Tuning an antibody against an ANR family regulator

The target is an ANR family transcriptional regulator from Pasteurellaceae, possibly a single domain of it, and the binder is an antibody Fv. Every structure and outcome here comes from computation, not from an assay.

Target: MDEKEQKHKEVAEKAAETERNGDYEKAARYWTKASLLTAKSAEFNWCNARSQFCQRMATRPFTGASK

Starting design: VH: EVQLVESGGGLVQPGGSLRLSCATSGYTFDDYVIHWMRQAPGKGLEWVAGIIAYSGITSHNQRFMDRFTISVDKSTSTAYMQMNSLRAEDTAVYYCARGELIEEEGEVIMLAVWGQGTLVTVSS VL: DIQMTQSPSSLSASVGDRVTITCRASQDVLSWLNWYQQKPGKAPKLLIYYAKSLQSGVPSRFSGSGSGTDYTLTISSLQPEDFATYYCQQDLNNKSTFGQGTKVEIK

In silico complex, binder last:
Amino acid sequence: MDEKEQKHKEVAEKAAETERNGDYEKAARYWTKASLLTAKSAEFNWCNARSQFCQRMATRPFTGASK
Amino acid sequence: EVQLVESGGGLVQPGGSLRLSCATSGYTFDDYVIHWMRQAPGKGLEWVAGIIAYSGITSHNQRFMDRFTISVDKSTSTAYMQMNSLRAEDTAVYYCARGELIEEEGEVIMLAVWGQGTLVTVSS
Amino acid sequence: DIQMTQSPSSLSASVGDRVTITCRASQDVLSWLNWYQQKPGKAPKLLIYYAKSLQSGVPSRFSGSGSGTDYTLTISSLQPEDFATYYCQQDLNNKSTFGQGTKVEIK
């Protein structure tokens, strides 16, 4: 596996974990970073869609524990 | 030492074309994004476009989408901007800059390293 | 596209003055906002990223604050080398927009 595509996978996993924990501002940054690490158009589009979703969620914080 | 050096500027008549180059050195080209900005004499900065060096995926300021295109050549670590149908208002210094990523804490720094700029003059 | 409006467009100040420059975005940029300094004939220099993080090598008299649509660059005690033009820049969604700039001149 390409080293950059491996890093993409790692950062996307971190983004997903951060999103599940409700830290949407941070998750949005991780998703955007993940999009920069892949040459696959589908992965790029998915990461950016998740980033935009997280940006919207950040303007209406979920009621879970704050970080 | 990280360096970005723009070239290809000059004098051109309205309707003409120019190809700008951004030669990079001192880092792994594929790990970063390259952005193009411009600054008309006495005016502010304007973002033109960006390209992910690894993937070739681009983003564009809609004001220029139909006339300016960007690309990379990984084998020479160089980014390019093709400018067509040039007009007097395109007269500016054009900069390339490297988009930075901060691995720690997930923060992104966009434009920490800039070239010196290349002057494009469009006049009759 | 997100529009960035800086104010003031120019100001005159003396060495030692506290200077504030504001930047307003047309929509929430979630602190994805950077500040640059540019001197005549030179490329811009990054000062502040992510609204308030100080770039390496930048003097601590520079600070950034704000959130949502309203951001501020502050120079706590203006020095002779700080006379320059300052720009804000948003970088949300892999696109970028600069403010029109604020020129800080010696009084």

Numbering runs sequentially along each chain. The Fv sits against a mostly helical surface. Heavy-chain CDR-H1 meets target K4, CDR-H2 covers target L36 through A39 and F44, and CDR-H3 reaches target K33 and L36. The light chain lies against target R29, T32, Q55 and T59. Each mutant is compared with its parent, the best design so far.

Problem: Heavy-chain I52 rests on target L36 and F44, and heavy-chain I57 on target F44. With I52F and I57M, does the binder hold on as well as before?

Solution: Yes, about as well, the prediction says. Both new residues keep those contacts, and the methionine also reaches target S41. This greasy patch seems to accept other hydrophobic shapes without rewarding them. The parent stays.

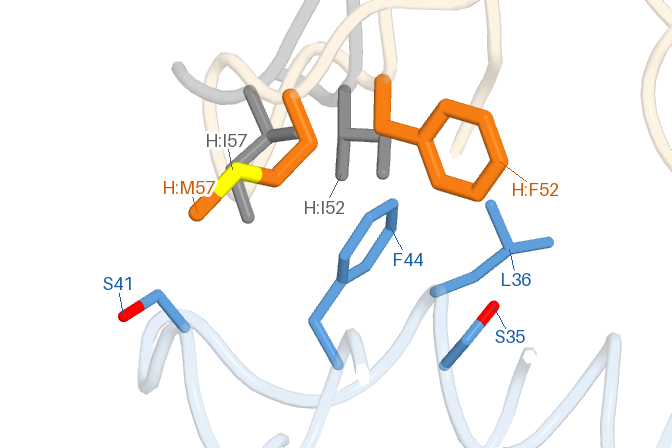
Heavy-chain I52F and I57M near target L36, S41 and F44, with old side chains gray, new ones orange and target residues blue. Dashes in these pictures mark polar contacts in a single prediction; the description keeps to bonds found in a majority of the models.

Problem: Heavy-chain Y54 hydrogen-bonds to target D2 and E5 and lies against target K4, L37, T38 and A39. If we introduce Y54S, should we expect improvement?

Solution: No, expect a decline. The mutant cannot be placed reliably on the target. Serine keeps a hydroxyl but is probably too small to fill the ring's place. The parent stays.

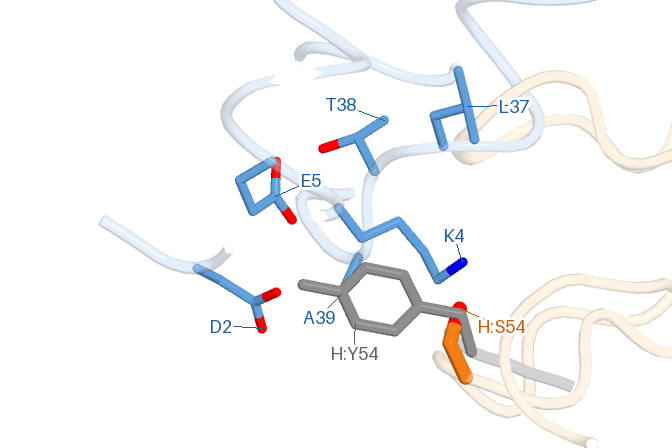
Heavy-chain Y54S, overlaid on the parent's pose, with target D2, K4, E5 and L37 through A39.

Problem: Heavy-chain I57 touches target F44, while heavy-chain V108 has no stable partner. Are I57R and V108I together enhancing, neutral or detrimental for affinity?

Solution: Enhancing, by prediction. The arginine stays against target F44 and hydrogen-bonds to target S41, while the longer isoleucine reaches target T32 and K33. Either could explain the gain, and both enter the new parent.

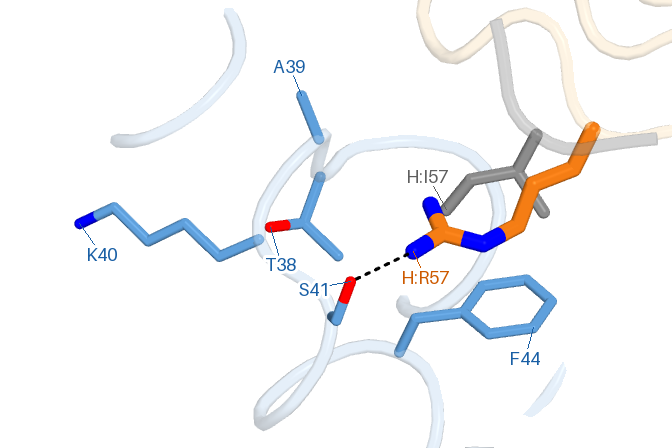
Heavy-chain I57R beside target T38 through S41 and F44.

Problem: Heavy-chain I102 only grazes target K33. Would I102L count as affinity-maturing?

Solution: Yes, predicted affinity rises. The leucine's backbone hydrogen-bonds to target K33, and neighboring heavy-chain L101 gains target L36 and L37. Moving the branch away from the backbone may let CDR-H3 settle better. This mutant becomes the parent.

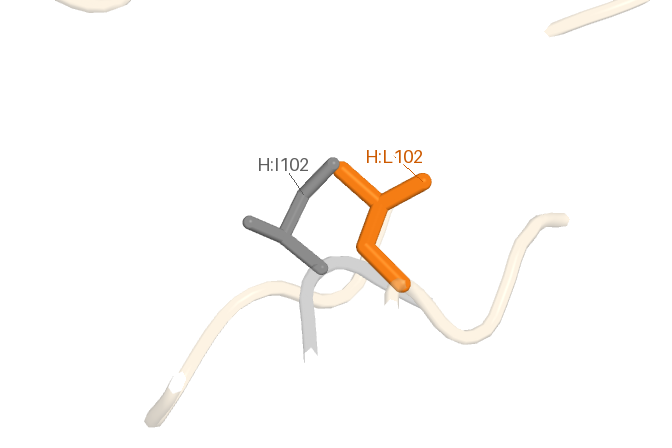
Heavy-chain I102L, with no target residue near enough to be drawn.

Problem: Heavy-chain G106 makes a backbone hydrogen bond to target R29, and light-chain L30 nestles among target E25, Q55, A58 and T59. Would heavy-chain G106I with light-chain L30Q make the binder better?

Solution: Probably not; the prediction is far worse, with no dependable binding pose. Isoleucine may crowd a turn that needs glycine, or glutamine may spoil the leucine's nonpolar fit. The parent stays.

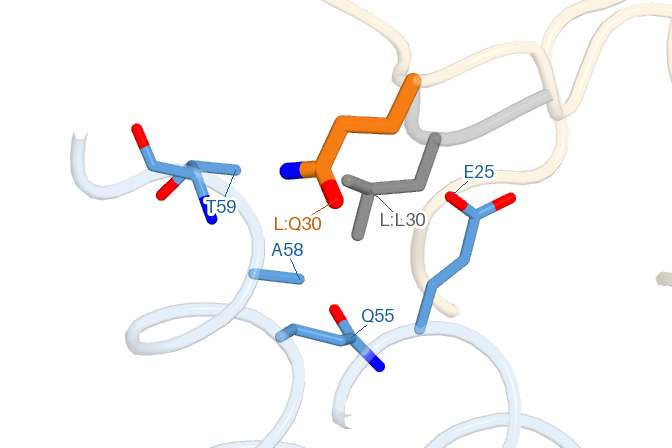
Light-chain L30Q, overlaid on the parent's pose, with target E25, Q55, A58 and T59.

Problem: Heavy-chain E103 brushes target K7 and K33. Does E103D strengthen or weaken the complex?

Solution: It weakens the modelled complex greatly. The shorter aspartate finds no lasting partner, heavy-chain E105 loses its salt bridge to target K14, and heavy-chain L101 leaves target L37. The charge is unchanged, so a shift in the loop is the likelier cause. The parent stays.

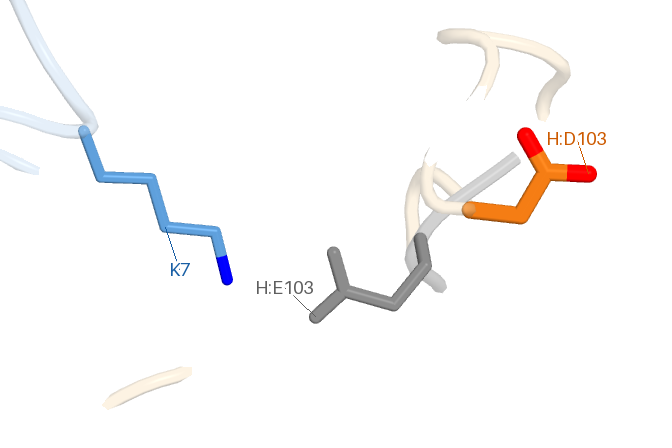
Heavy-chain E103D near target K7.

Problem: Heavy-chain S55 touches target A39, and heavy-chain R57 leans on target F44 while hydrogen-bonding to target S41 and the T38 backbone. Light-chain L92 meets target Q55. With heavy-chain S55T and R57L plus light-chain L92I, does the binder hold on as well?

Solution: No, it is predicted to hold far less well. The nonpolar contacts survive, but leucine cannot make arginine's hydrogen bonds, and heavy-chain Y54 loses target E5. These losses may contribute, though no substitution is isolated. The parent stays.

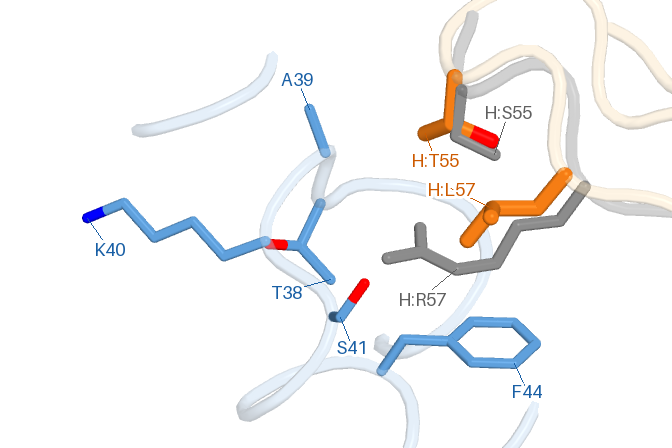
Heavy-chain R57L and S55T beside target T38 through S41 and F44.

Problem: Heavy-chain Y54 spans target D2, K4, E5 and L37 through A39. Heavy-chain R57 engages target T38, S41 and F44, and heavy-chain E103 skims target K7 and K33. Should we expect improvement from Y54N, R57Y and E103Q?

Solution: No, expect a steep decline. No trustworthy pose emerges. Losing the ring at heavy-chain 54 is a plausible cause, as with serine, but the other substitutions may share the blame. The parent stays.

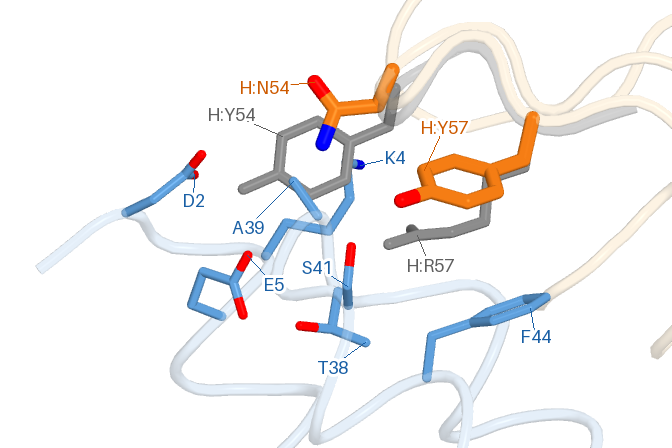
Heavy-chain Y54N and R57Y, overlaid on the parent's pose, with target residues including K4, T38, S41 and F44.

Problem: Heavy-chain G106 bonds through its backbone to target R29, and light-chain L92 contacts target Q55. How would you classify the effect of heavy-chain G106L with light-chain L92M on affinity?

Solution: Strongly detrimental, by prediction, and the pose is uncertain. Both mutants with bulk at heavy-chain 106 fare badly, suggesting a need for glycine's small size or flexibility, although each also carries a light-chain substitution. The parent stays.

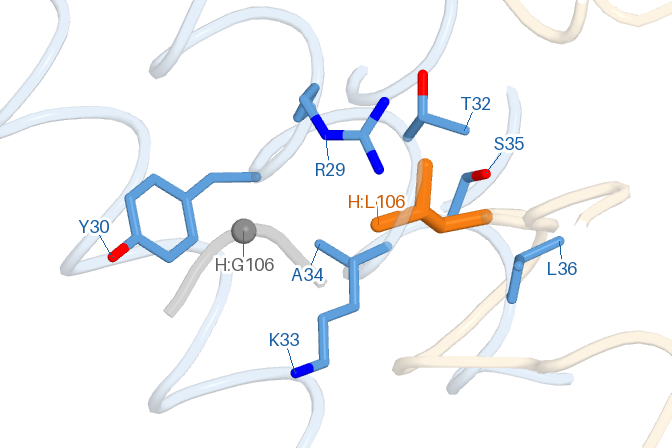
Heavy-chain G106L, overlaid on the parent's pose, along target R29, Y30 and T32 through L36.

Problem: Light-chain Y50 hydrogen-bonds to target E25 and lies against target R29. Would Y50M mature affinity?

Solution: No, it erodes predicted affinity. Methionine keeps target R29 but has no hydroxyl for target E25, and heavy-chain L101 loses target L36 and L37. The missing bond may matter in this parent, as may the wider shift. The parent stays.

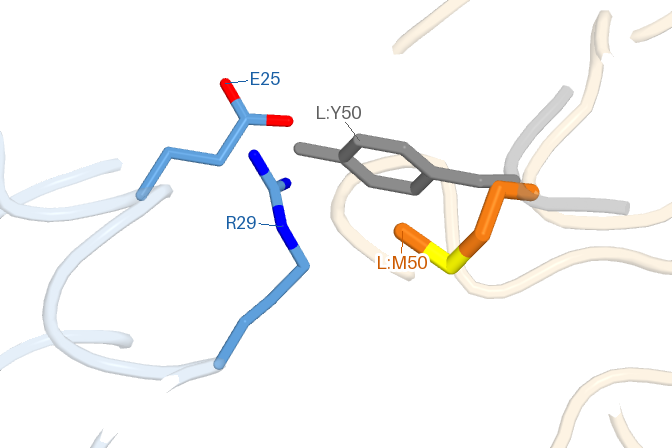
Light-chain Y50M with target E25 and R29.

Problem: Heavy-chain D30 makes only glancing contact with target K4. Would D30Y make the binder better?

Solution: Probably not; the prediction looks much worse. Tyrosine is just as marginal at target K4, while heavy-chain E105 loses target K14 and Y30. Removing an acid near a lysine could cost some attraction, but the local contacts do not explain so large a drop. The parent stays.

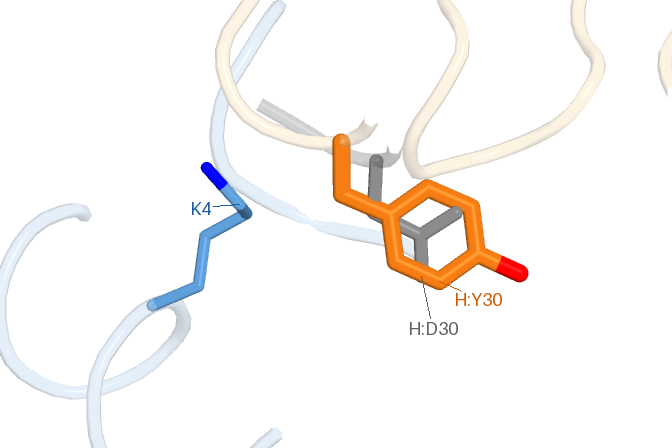
Heavy-chain D30Y near target K4.

Problem: Heavy-chain Y54 hydrogen-bonds to target D2 and E5 and covers target K4 and L37 through A39. Heavy-chain E105 pairs with target K14 and hydrogen-bonds to target Y30, while heavy-chain E107 grazes target R29 and K33. Do Y54F, E105D and E107P strengthen or weaken the complex?

Solution: They strengthen it, by prediction. Phenylalanine keeps target K4, L37 and T38, suggesting that the ring matters more than the hydroxyl. Aspartate gives up target K14 but bonds to target Y30 and makes a backbone hydrogen bond with target R29. Heavy-chain P107 and G106 gain backbone hydrogen bonds with target K33, perhaps because proline steadies the turn. Credit cannot be divided, and all three enter the new parent.

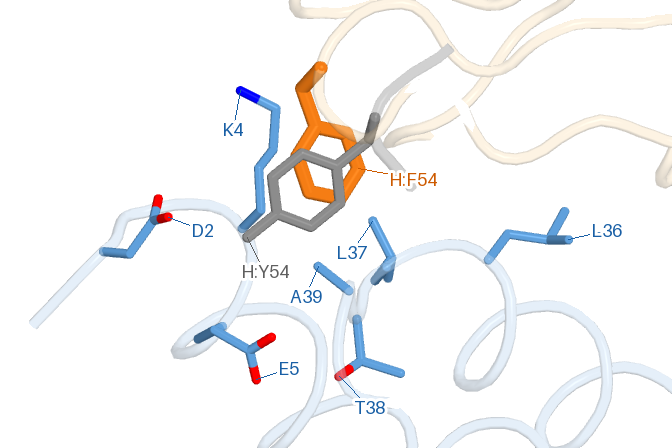
Heavy-chain Y54F among target D2, K4, E5 and L36 through A39.

Problem: Light-chain Y50 now rests on target R29 with no bond to target E25. Does the Y50T mutant hold on as well?

Solution: Yes, about equally well in the prediction. Threonine scarcely reaches target R29, so that contact seems to add little. Unlike Y50M, this substitution has no hydrogen bond of its own to forfeit, which may explain the difference. The parent stays.

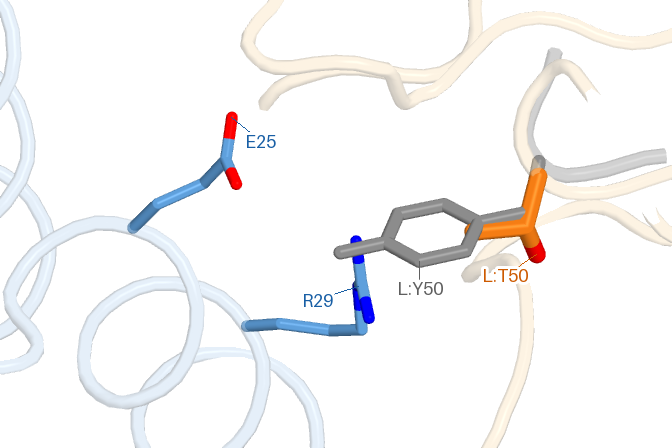
Light-chain Y50T with target E25 and R29.

Problem: Heavy-chain L101 lies on target L36 and L37, and light-chain L30 on target E25, Q55, A58 and T59. If we introduce heavy-chain L101V and light-chain L30F, should we expect improvement?

Solution: No, expect a large decline. Both keep their partners, though heavy-chain E104 loses target Y30. The contacts explain little here; a poorer fit at either position is possible. The parent stays.

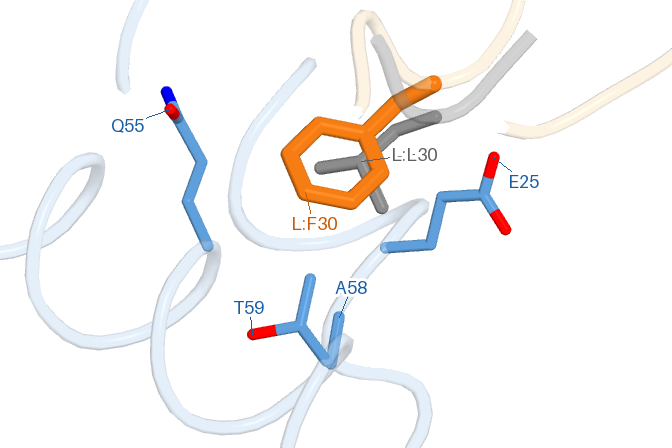
Light-chain L30F among target E25, Q55, A58 and T59.

Problem: Heavy-chain D31 forms a salt bridge with target K4, close to the like charge of target E3. Heavy-chain I108 sits on target T32 and K33. Are D31E and I108A enhancing, neutral or detrimental?

Solution: Detrimental to predicted affinity. Glutamate loses the salt bridge yet stays near target E3, and alanine hardly reaches target K33. Either loss could account for the decline. The parent stays.

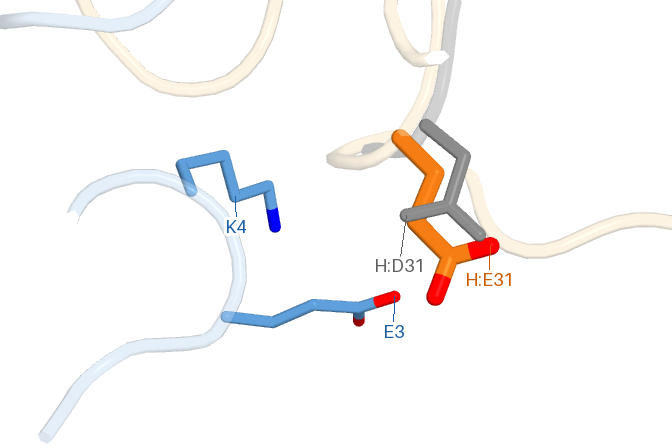
Heavy-chain D31E beside target E3 and K4.

Problem: Heavy-chain I108 contacts target T32 and K33. Would I108F be affinity-maturing?

Solution: No, predicted affinity falls. The ring trades target T32 for L36, and heavy-chain P107 loses its backbone bond to target K33. Together with the alanine mutant, this suggests that a medium-sized aliphatic side chain fits best. The parent stays.

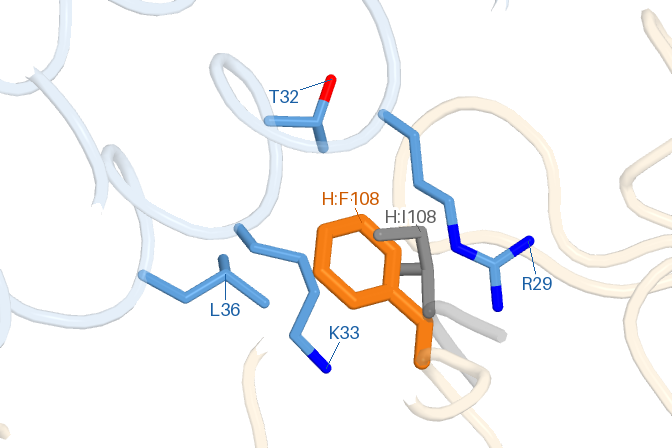
Heavy-chain I108F with target R29, T32, K33 and L36.

Problem: Heavy-chain E104 forms salt bridges with target K7 and K14 and rests against target V11 and Y30. Heavy-chain P107 has a backbone bond to target K33. Would E104D and P107L make the binder better?

Solution: Probably not; the prediction is far worse. Aspartate loses the lysines and only skims target Y30, while leucine meets target R29 but forfeits the K33 bond. Shorter reach, a looser turn, or both may be responsible. The parent stays.

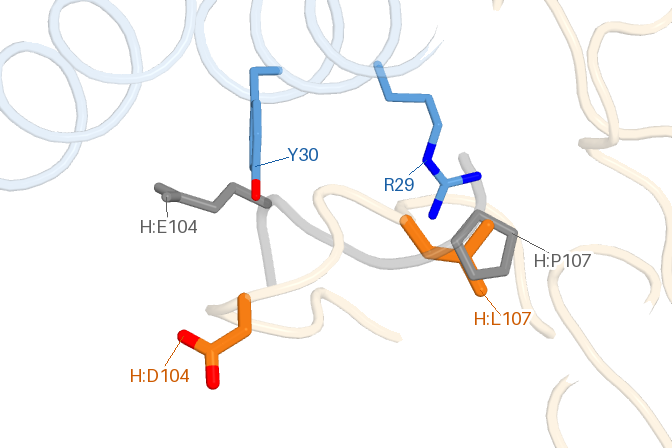
Heavy-chain E104D and P107L near target R29 and Y30, with the parent overlaid on the mutant's pose.

The best design overall carries heavy-chain Y54F, I57R, I102L, E105D, E107P and V108I, with the light chain unchanged. It is predicted to bind far better than the start, with a confidently modelled interface.

Final design: VH: EVQLVESGGGLVQPGGSLRLSCATSGYTFDDYVIHWMRQAPGKGLEWVAGIIAFSGRTSHNQRFMDRFTISVDKSTSTAYMQMNSLRAEDTAVYYCARGELLEEDGPIIMLAVWGQGTLVTVSS VL: DIQMTQSPSSLSASVGDRVTITCRASQDVLSWLNWYQQKPGKAPKLLIYYAKSLQSGVPSRFSGSGSGTDYTLTISSLQPEDFATYYCQQDLNNKSTFGQGTKVEIK

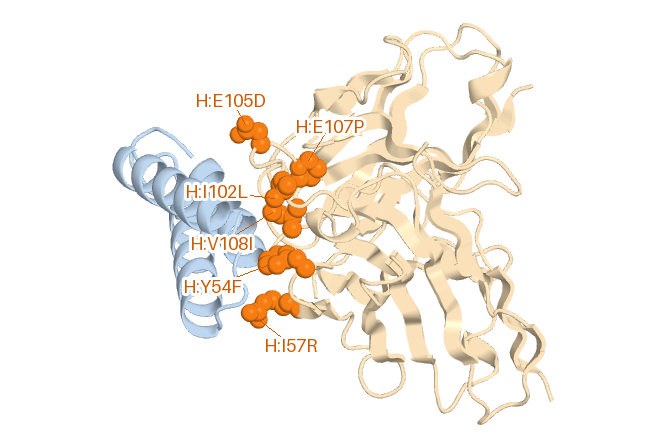
The final complex, with the target pale blue, the binder pale orange and side chains that differ from the start as orange spheres.

For this target, the predictions favor nonpolar cover around target L36 and L37, supplied by heavy-chain I52, L101 and an aromatic ring at 54. Heavy-chain R57 suits target F44, although its hydrogen bonds are absent from the final model. Isoleucine at heavy-chain 108 fits target T32 and K33, and light-chain L30 fits among target E25, Q55, A58 and T59. Light-chain 50 looks more forgiving in the final design.

They also favor acids of the right length facing the target's lysines: heavy-chain D31 for target K4, and heavy-chain E104 for target K7 and K14. Heavy-chain L102, E103, D105, G106 and P107 appear to shape a loop whose backbone bonds to target R29 and K33.

On the heavy chain, the predictions argue against a small polar residue at 54, tyrosine at 30, aspartate at 103 and phenylalanine at 108. Bulk at heavy-chain 106, aspartate at heavy-chain 104 and replacing light-chain L30 also look risky, though those warnings rest only on combined substitutions.